Mutational refinement of a nanobody against an MqsR family toxin

The target was a toxin of the MqsR family, from a type II toxin-antitoxin system of Bacillales. The site considered here was a largely helical surface of mixed hydrophobic and polar character, with further residues contributed by strands and loops.

The target sequence was: MMSEDHFVRDRIASFAEVEMLINTARDILHSENYYLEIQRNRRGEDPLDAFSTKNTLLALGFDVDDIAAEIRSLRLSDYVKTTVDLKRPDSPEFWVFEKTIQNRSVYIKFKIRHVKNKKIFCMSFHFPKWPITKKPYA

The binder, a nanobody (VHH), started as: DVQLQESGGGLVQAGGSLRLSCAASGSVSDFLVMGWWRQAPGKEREFVARINFLGQTTLADSVKGRFTISIDSAENTLALQMNRLKPEDTAVYYCFAFLDGQYWGQGTQVTVSS

Predicted structure:
């Protein structure tokens, strides 16, 4: 089964865009009425995949508060890319970061949603299958 | 979806003042962040000021004490009051807002002559 990776558009956001995104996510996660939603499994994903979000969180011993803390501490140098779902181009973009957690590389992909509550949707929080070789502001 | 329009730019002598305004098509009270960035010729776009949904303001060190950011809910605008302008403040000033995505205005030129 082919992944949805063939239906995405990647771009490198400007320094200004990334800095404002990071600051906004941090402000949301410091507020009292935020929600952090985590997609632990993707449709069609091998449940034994060591590089899934579910299994990565188990390996790290992370709960939702730990994920929130890692997103709050993102730096510009952690930024990888910005991704648009070509099937839903009007939806908010996904923001991709990489950072070292417990001496391991972790791929973090999330977006901010404008709904009644301030929400961060984390689509991915997992060990990468392939090395992250390029971070434009590192 | 969200449209931002800056106004109030122009030519001013050093030591003078300008007030920039940014009109938004949505309610300014609904944005998570609004703010201002600027870009001088040959330089990267740089942060100037922002105000978040908690009412907290942040200004760049280079403009602290001279610039003030505010929201006028009655006029549905974001404002940047710029006092004691210096030639190094010369730039295109961009209004910025964050809702679900990031939105930028087209920019307004501020030129400070010595």
């Amino acid at each position: 089964m082919m992944s949805e990776d063939h239906f995405v558009r990647d771009r490198i956001a400007s320094f200004a865009e990334v800095e404002m995104l990071i600051n906004t996510a941090r402000d949301i996660l410091h507020s009292e009425n935020y929600y952090l939603e985590i997609q632990r499994n993707r449709r069609g994903e091998d449940p034994l995949d060591a590089f899934s979000t579910k299994n990565t969180l188990l390996a790290l011993g992370f709960d939702v508060d730990d994920i929130a803390a890692e997103i709050r501490s993102l730096r510009l140098s952690d930024y990888v890319k910005t991704t648009v779902d070509l099937k839903r181009p009007d939806s908010p973009e996904f923001w991709v970061f990489e950072k070292t957690i417990q001496n391991r590389s972790v791929y973090i992909k999330f977006k901010i949603r404008h709904v009644k509550n301030k929400k961060i949707f984390c689509m991915s929080f997992h060990f990468p299958k392939w090395p992250i070789t390029k971070k434009p502001y590192a | 979806d969200v449209q931002l329009q800056e106004s109030g730019g122009g030519l001013v002598q050093a030591g003078g003042s300008l007030r920039l305004s940014c009109a938004a098509s949505g309610s300014v009270s609904d944005f998570l962040v609004m703010g201002w960035w600027r870009q001088a010729p040959g330089k990267e776009r740089e942060f100037v000021a922002r105000i978040n949904f908690l009412g907290q303001t942040t200004l760049a060190d280079s403009v602290k004490g001279r610039f003030t950011i505010s929201i006028d809910s009655a006029e549905n605008t974001l404002a940047l009051q710029m006092n004691r302008l210096k030639p190094e403040d010369t730039a295109v000033y961009y209004c910025f807002a964050f809702l679900d995505g990031q939105y930028w205005g087209q920019g307004t030129q501020v030129t400070v002559s010595s």

Residues were numbered sequentially along each chain, not by an antibody scheme. The helical part of the target site included Glu17, Met20, Leu21, Thr24, Asp27 and Ile28, while Ile112 lay in a strand and Ser31 and His114 in loops. All structures and binding effects described here were computed predictions, not measurements. In each round, mutations were made in the incumbent, the best design so far, and the variant was compared with it.

The first round introduced F98Y in CDR3, and the variant was predicted to bind better. The starting nanobody could not be placed reliably on the toxin, whereas Tyr98 lay against target Leu21, Thr24 and Ile112. Tyrosine adds only a hydroxyl to the ring, and these packing contacts did not reveal why it helped. The variant became the incumbent.

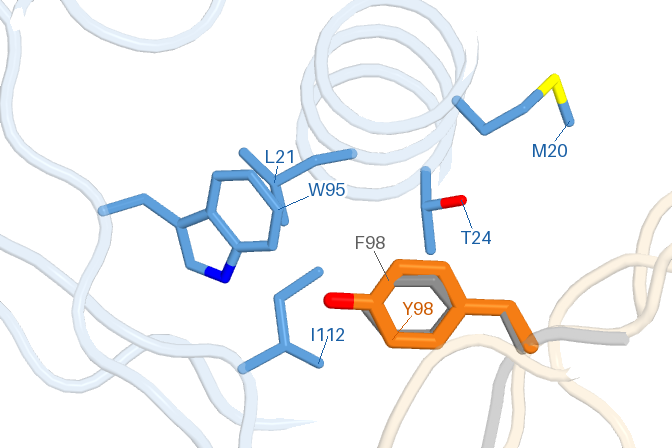
F98Y is shown with the old side chain in gray, the new one in orange, and target Met20, Leu21, Thr24, Trp95 and Ile112 in blue. Each close-up shows one of several predicted models, with close polar atoms joined by dashes; only those that persist from model to model count as bonds in the text.

In round two, F53T in CDR2 had a strongly negative predicted effect. Phe53 had covered target Asp27, Ile28, Ser31 and Lys118, and with threonine no dependable binding mode emerged. A short, polar side chain probably could not span the same patch.

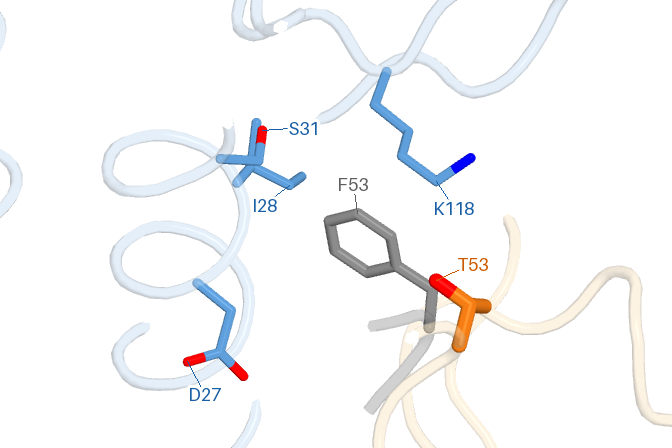
F53T is laid onto the incumbent's pose beside target Asp27, Ile28, Ser31 and Lys118.

The neighbouring mutation N52E was expected to give a much weaker binder. Asn52 had touched target Asp27 and formed a hydrogen bond with it, but the glutamate variant had no clear placement. Exchanging a hydrogen-bond donor for a carboxylate plausibly set like charges against each other.

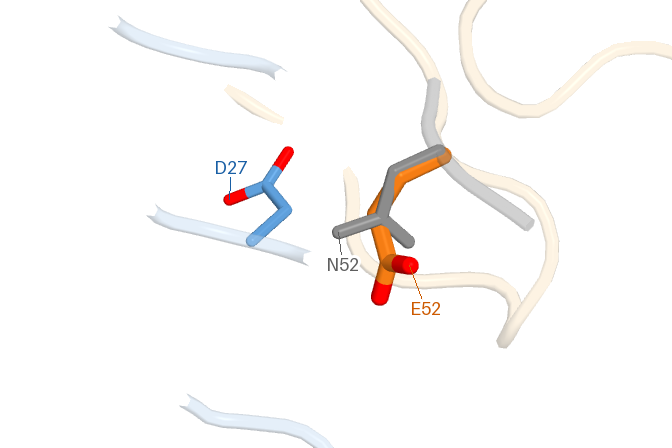
N52E is superimposed on the incumbent's pose next to target Asp27.

Round four tested Y98S, which underperformed severely in silico. The contacts of Tyr98 with target Leu21, Thr24 and Ile112 gave way to an uncertain complex. Serine kept a hydroxyl but lacked the ring, suggesting that this mostly nonpolar patch called for bulk and reach.

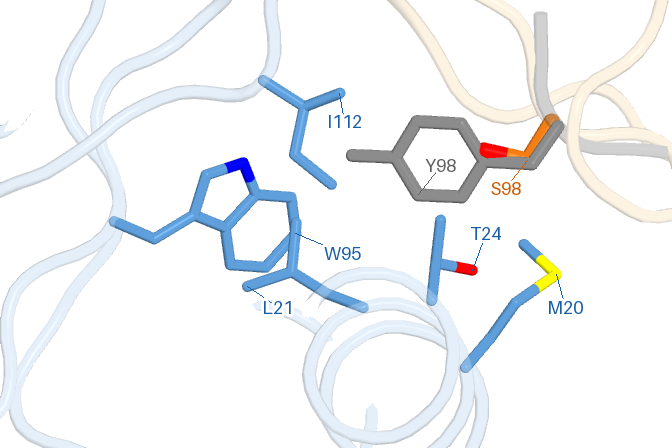
Y98S is shown among target Met20, Leu21, Thr24, Trp95 and Ile112.

T58D, in CDR2, was predicted to destabilize the complex greatly. Thr58 had made no persistent contact with the toxin, yet the aspartate variant lost its defined orientation. The contacts did not explain this result.

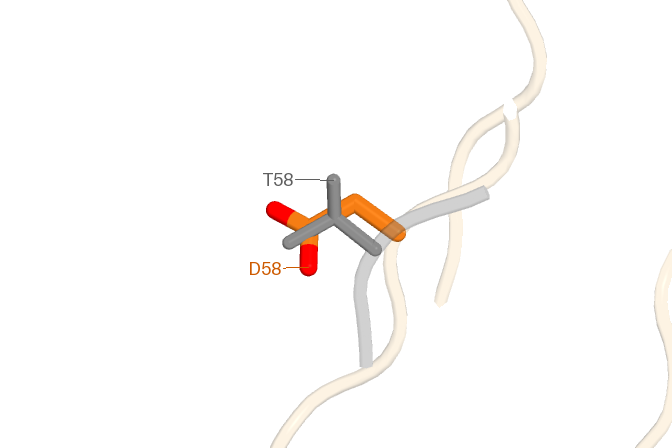
T58D is shown with no target residue near enough to be drawn.

Round six combined V33T in CDR1 with Q102K in CDR3, and the pair was predicted to bind worse. Val33 had rested on target Thr24, while Gln102 had lain against target Glu17 and hydrogen-bonded to its backbone. Although lysine might in principle pair with that glutamate, the variant could not be positioned with confidence. The loss could not be assigned to either mutation alone.

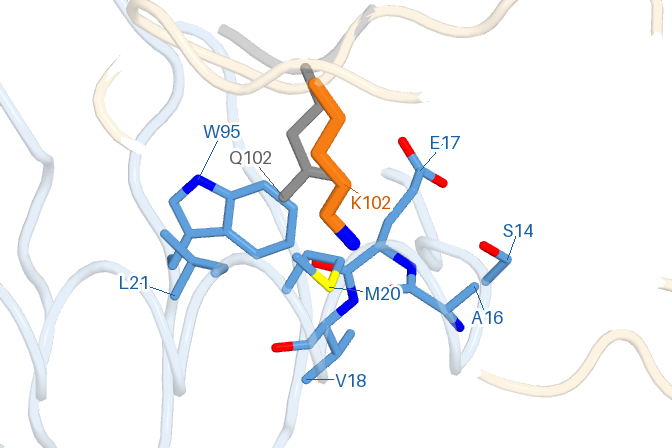
Q102K is laid onto the incumbent's pose near target residues including Ala16, Glu17, Met20 and Leu21.

With L32F in CDR1, the nanobody was expected to be a far weaker binder. Leu32 had fitted against target Thr24, His114 and Lys118, and no reliable arrangement was found with phenylalanine. The rigid ring may have been too bulky for that space.

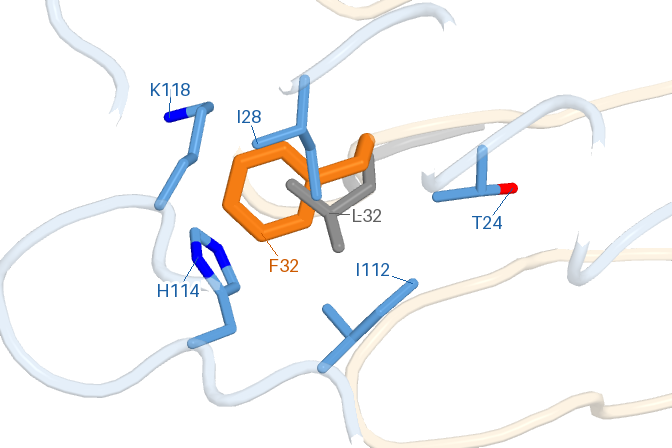
L32F is overlaid on the incumbent's pose with target Thr24, Ile28, Ile112, His114 and Lys118.

The predicted effect of Q102W, in round eight, was sharply negative. Gln102 had hydrogen-bonded to the backbone of target Glu17, whereas the tryptophan variant had no settled position. The large indole may have been hard to accommodate beside the helix.

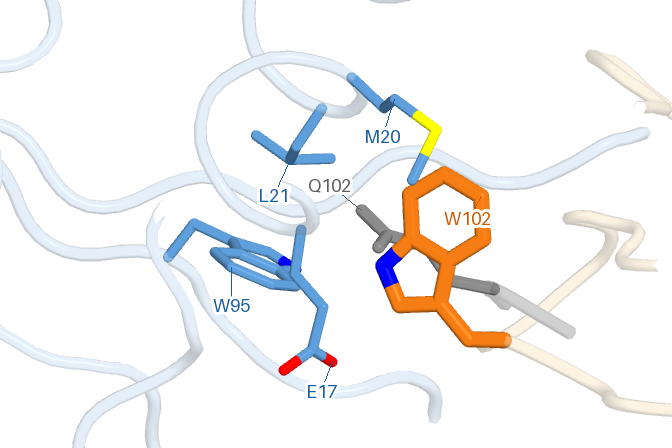
Q102W appears with target Glu17, Met20, Leu21 and Trp95.

Round nine introduced V33R, and the variant was predicted to bind much worse. Valine had met target Thr24 at close range, and with arginine the binding mode became uncertain. There was probably too little room for a long, charged side chain.

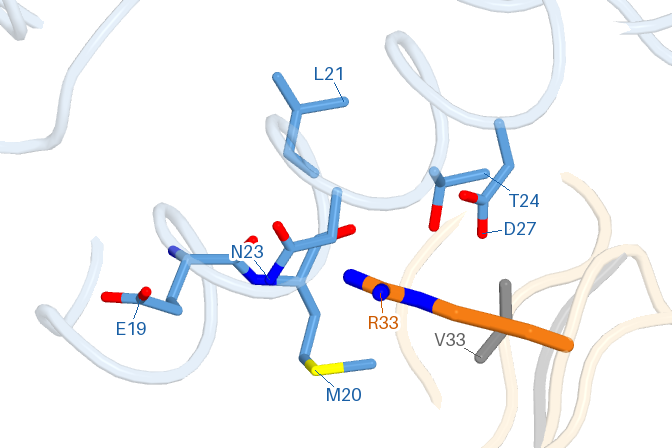
V33R is placed on the incumbent's pose near target residues including Met20, Asn23, Thr24 and Asp27.

L32W underperformed by a wide margin in silico. The packing of Leu32 against target Thr24, His114 and Lys118 was again replaced by an ill-defined complex. Taken with L32F, this suggested a space suited to leucine but not to larger aromatic groups.

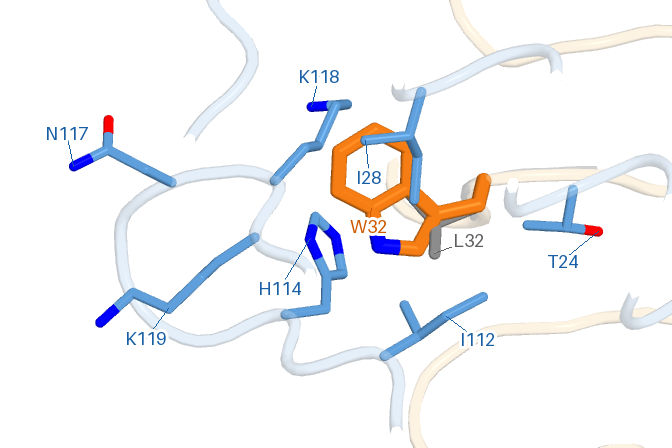
L32W is laid onto the incumbent's pose among target residues including Thr24, His114 and Lys118.

In round eleven, F96Y in CDR3 was predicted to destabilize the complex. Both rings contacted target Met20, so no lost partner accounted for the difference. One possibility was that the added hydroxyl was costly to bury beside a nonpolar methionine.

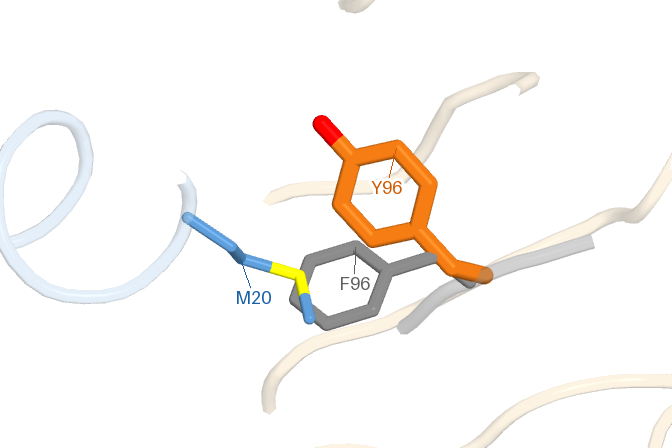
F96Y is shown beside target Met20.

F53I was expected to yield a much weaker binder. Isoleucine preserved hydrophobic character where Phe53 had met target Asp27, Ile28, Ser31 and Lys118, yet the variant had no trustworthy placement. As threonine had fared similarly, the broad, flat ring seemed to matter more than hydrophobicity alone.

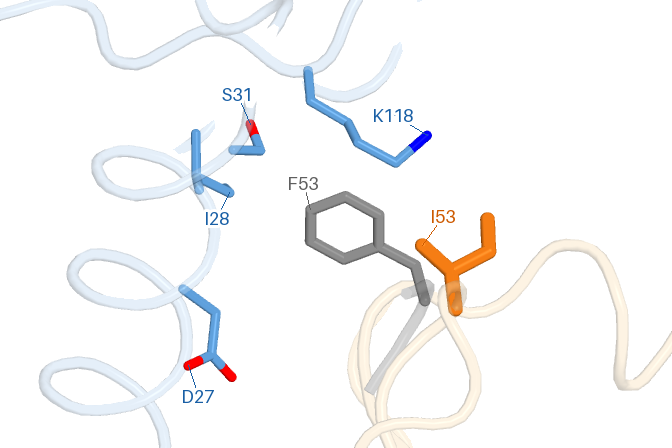
F53I is superimposed on the incumbent's pose with target Asp27, Ile28, Ser31 and Lys118.

Round thirteen paired F96W with Y98L, and the predicted effect was strongly negative. Phe96 had lain on target Met20, and Tyr98 on target Leu21, Thr24 and Ile112, but the double mutant adopted no clear orientation. Crowding at binder position 96, reduced coverage at 98, or both could have been responsible.

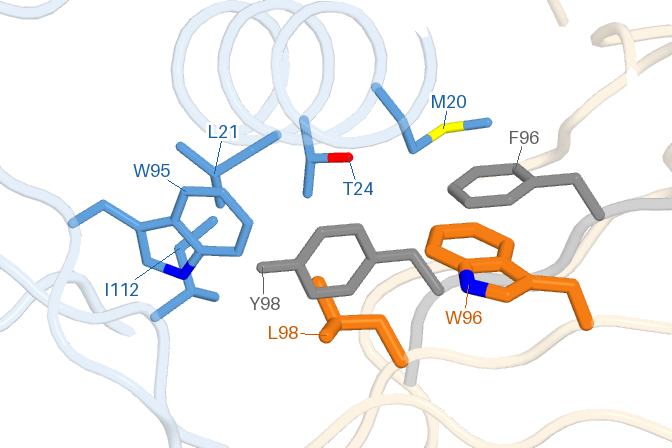
F96W and Y98L are shown with target Met20, Leu21, Thr24, Trp95 and Ile112.

The N52L variant was predicted to bind far worse. Leucine resembles asparagine in size but cannot donate the side-chain hydrogen bond to target Asp27, and the complex became uncertain. Together with N52E, this pointed to a need for a donor facing that carboxylate.

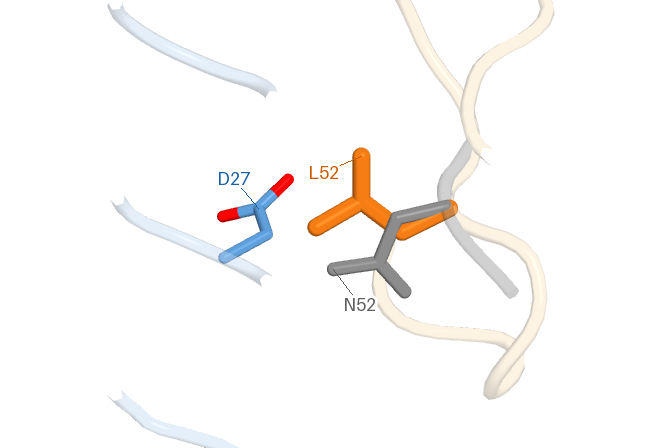
N52L is overlaid on the incumbent's pose beside target Asp27.

In round fifteen, Y98A was predicted to destabilize the complex severely. A methyl group could hardly replace the ring against target Leu21, Thr24 and Ile112, and, as with serine, no reliable binding mode remained. The incumbent still carried F98Y alone.

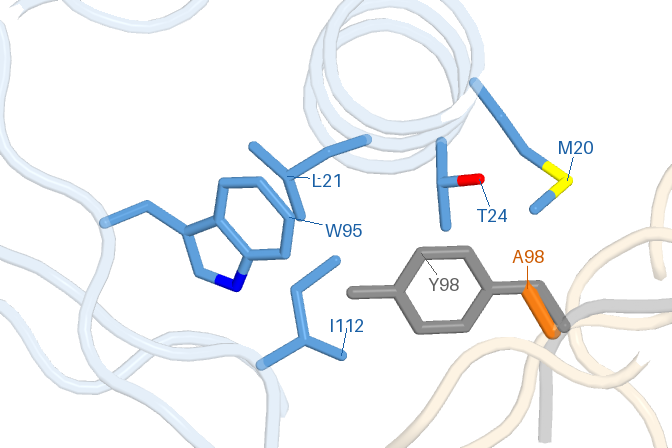
Y98A appears among target Met20, Leu21, Thr24, Trp95 and Ile112.

Round sixteen tested V33A, which outperformed the incumbent by a wide margin in silico. Valine had packed against target Thr24, whereas alanine only grazed it. Elsewhere, binder Arg50 gained a salt bridge with target Asp27, and binder Gln102 and Trp104 came into contact with target Met20. The smaller side chain may have let the nanobody settle closer to the helix, a reading consistent with the result for V33R. The mutation was carried forward.

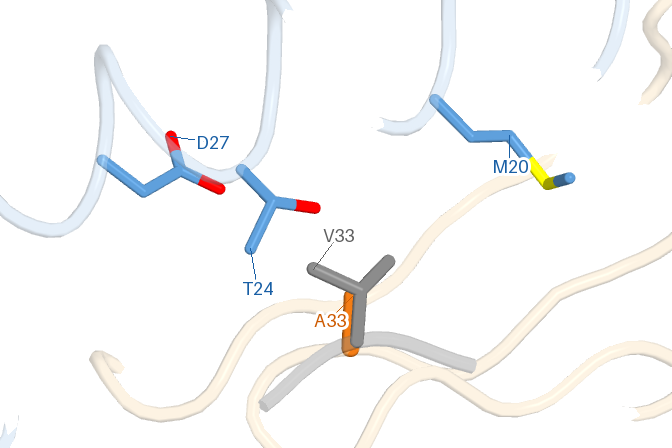
V33A is shown with target Met20, Thr24 and Asp27.

R50I in CDR2 and L99F in CDR3 were then made together, and the variant was expected to be a much weaker binder. Arg50 had contacted target Asn23 and paired with target Asp27, while Leu99 had leaned on target His114. The double mutant could not be placed reliably. Loss of the salt bridge was a plausible cause, although neither mutation was tested alone.

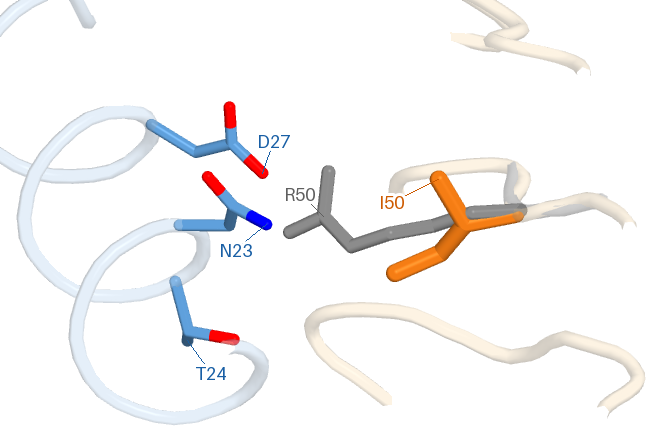
R50I is laid onto the incumbent's pose near target Asn23, Thr24 and Asp27.

Round eighteen combined L99Y and Q102L in CDR3, and the pair was predicted to stabilize the complex. Tyr99 kept the packing against target His114 and added a backbone hydrogen bond to it. Leu102 gave up the hydrogen bond to target Glu17 but still lay against that residue and Met20. Binder Phe47 and Arg50 also gained contact with target Met20, while binder Trp104 lost it, and binder Asp30 lost its backbone hydrogen bond to target His114. A more nonpolar enclosure of the methionine and the new bond at position 99 may both have helped, but their contributions could not be separated. Both mutations were retained.

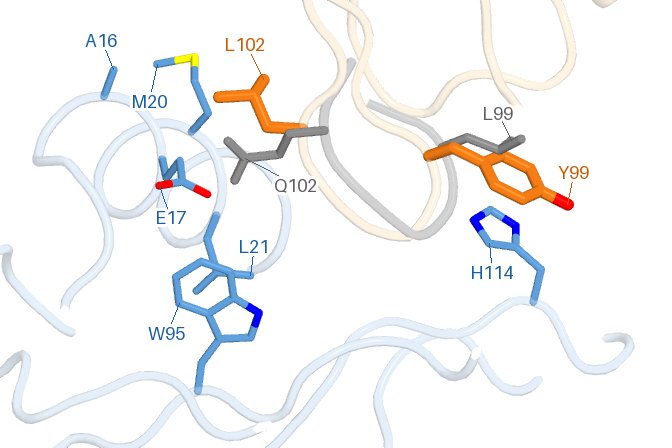
L99Y and Q102L are shown with target Ala16, Glu17, Met20, Leu21, Trp95 and His114.

The best design overall thus carried V33A, F98Y, L99Y and Q102L. It was predicted to bind far better than the starting nanobody, and its interface was modelled with confidence.

Its sequence was: DVQLQESGGGLVQAGGSLRLSCAASGSVSDFLAMGWWRQAPGKEREFVARINFLGQTTLADSVKGRFTISIDSAENTLALQMNRLKPEDTAVYYCFAYYDGLYWGQGTQVTVSS

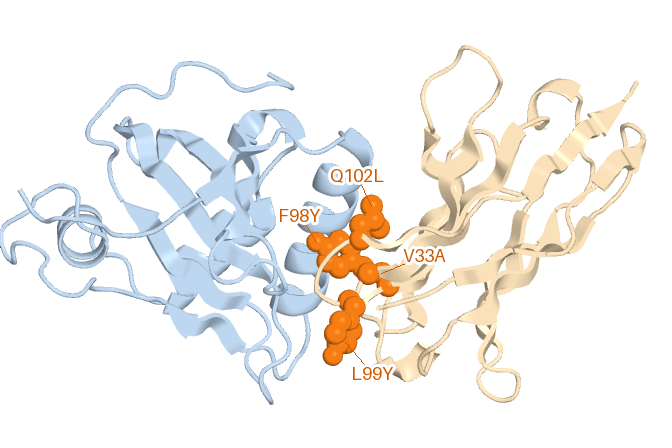
The whole final complex is shown with the target in pale blue, the binder in pale orange, and the side chains that differ from the start as orange spheres.

Taken together, the predictions favored a binder that surrounded target Met20 with mostly aromatic and aliphatic side chains, here framework Trp37 and Phe47 and CDR3 Phe96, Tyr98 and Leu102. Tyrosine was the preferred residue at binder position 98, where it also reached target Leu21, Thr24 and Ile112. Target Asp27 was best met by a hydrogen-bond donor and a positive charge, supplied by binder Asn52 and Arg50, with the ring of Phe53 alongside. Binder Leu32 and Tyr99 engaged target His114, although Tyr99 and Leu102 were supported only as a pair. At binder position 33, the predictions favored a side chain as small as alanine.

They disfavored aromatic residues at binder position 32, arginine at 33, tryptophan at 102, an added hydroxyl at 96, and removal of the rings at 53 or 98. Acidic or purely nonpolar replacements at 52 were also disfavored, as was aspartate at 58, for reasons the contacts left open.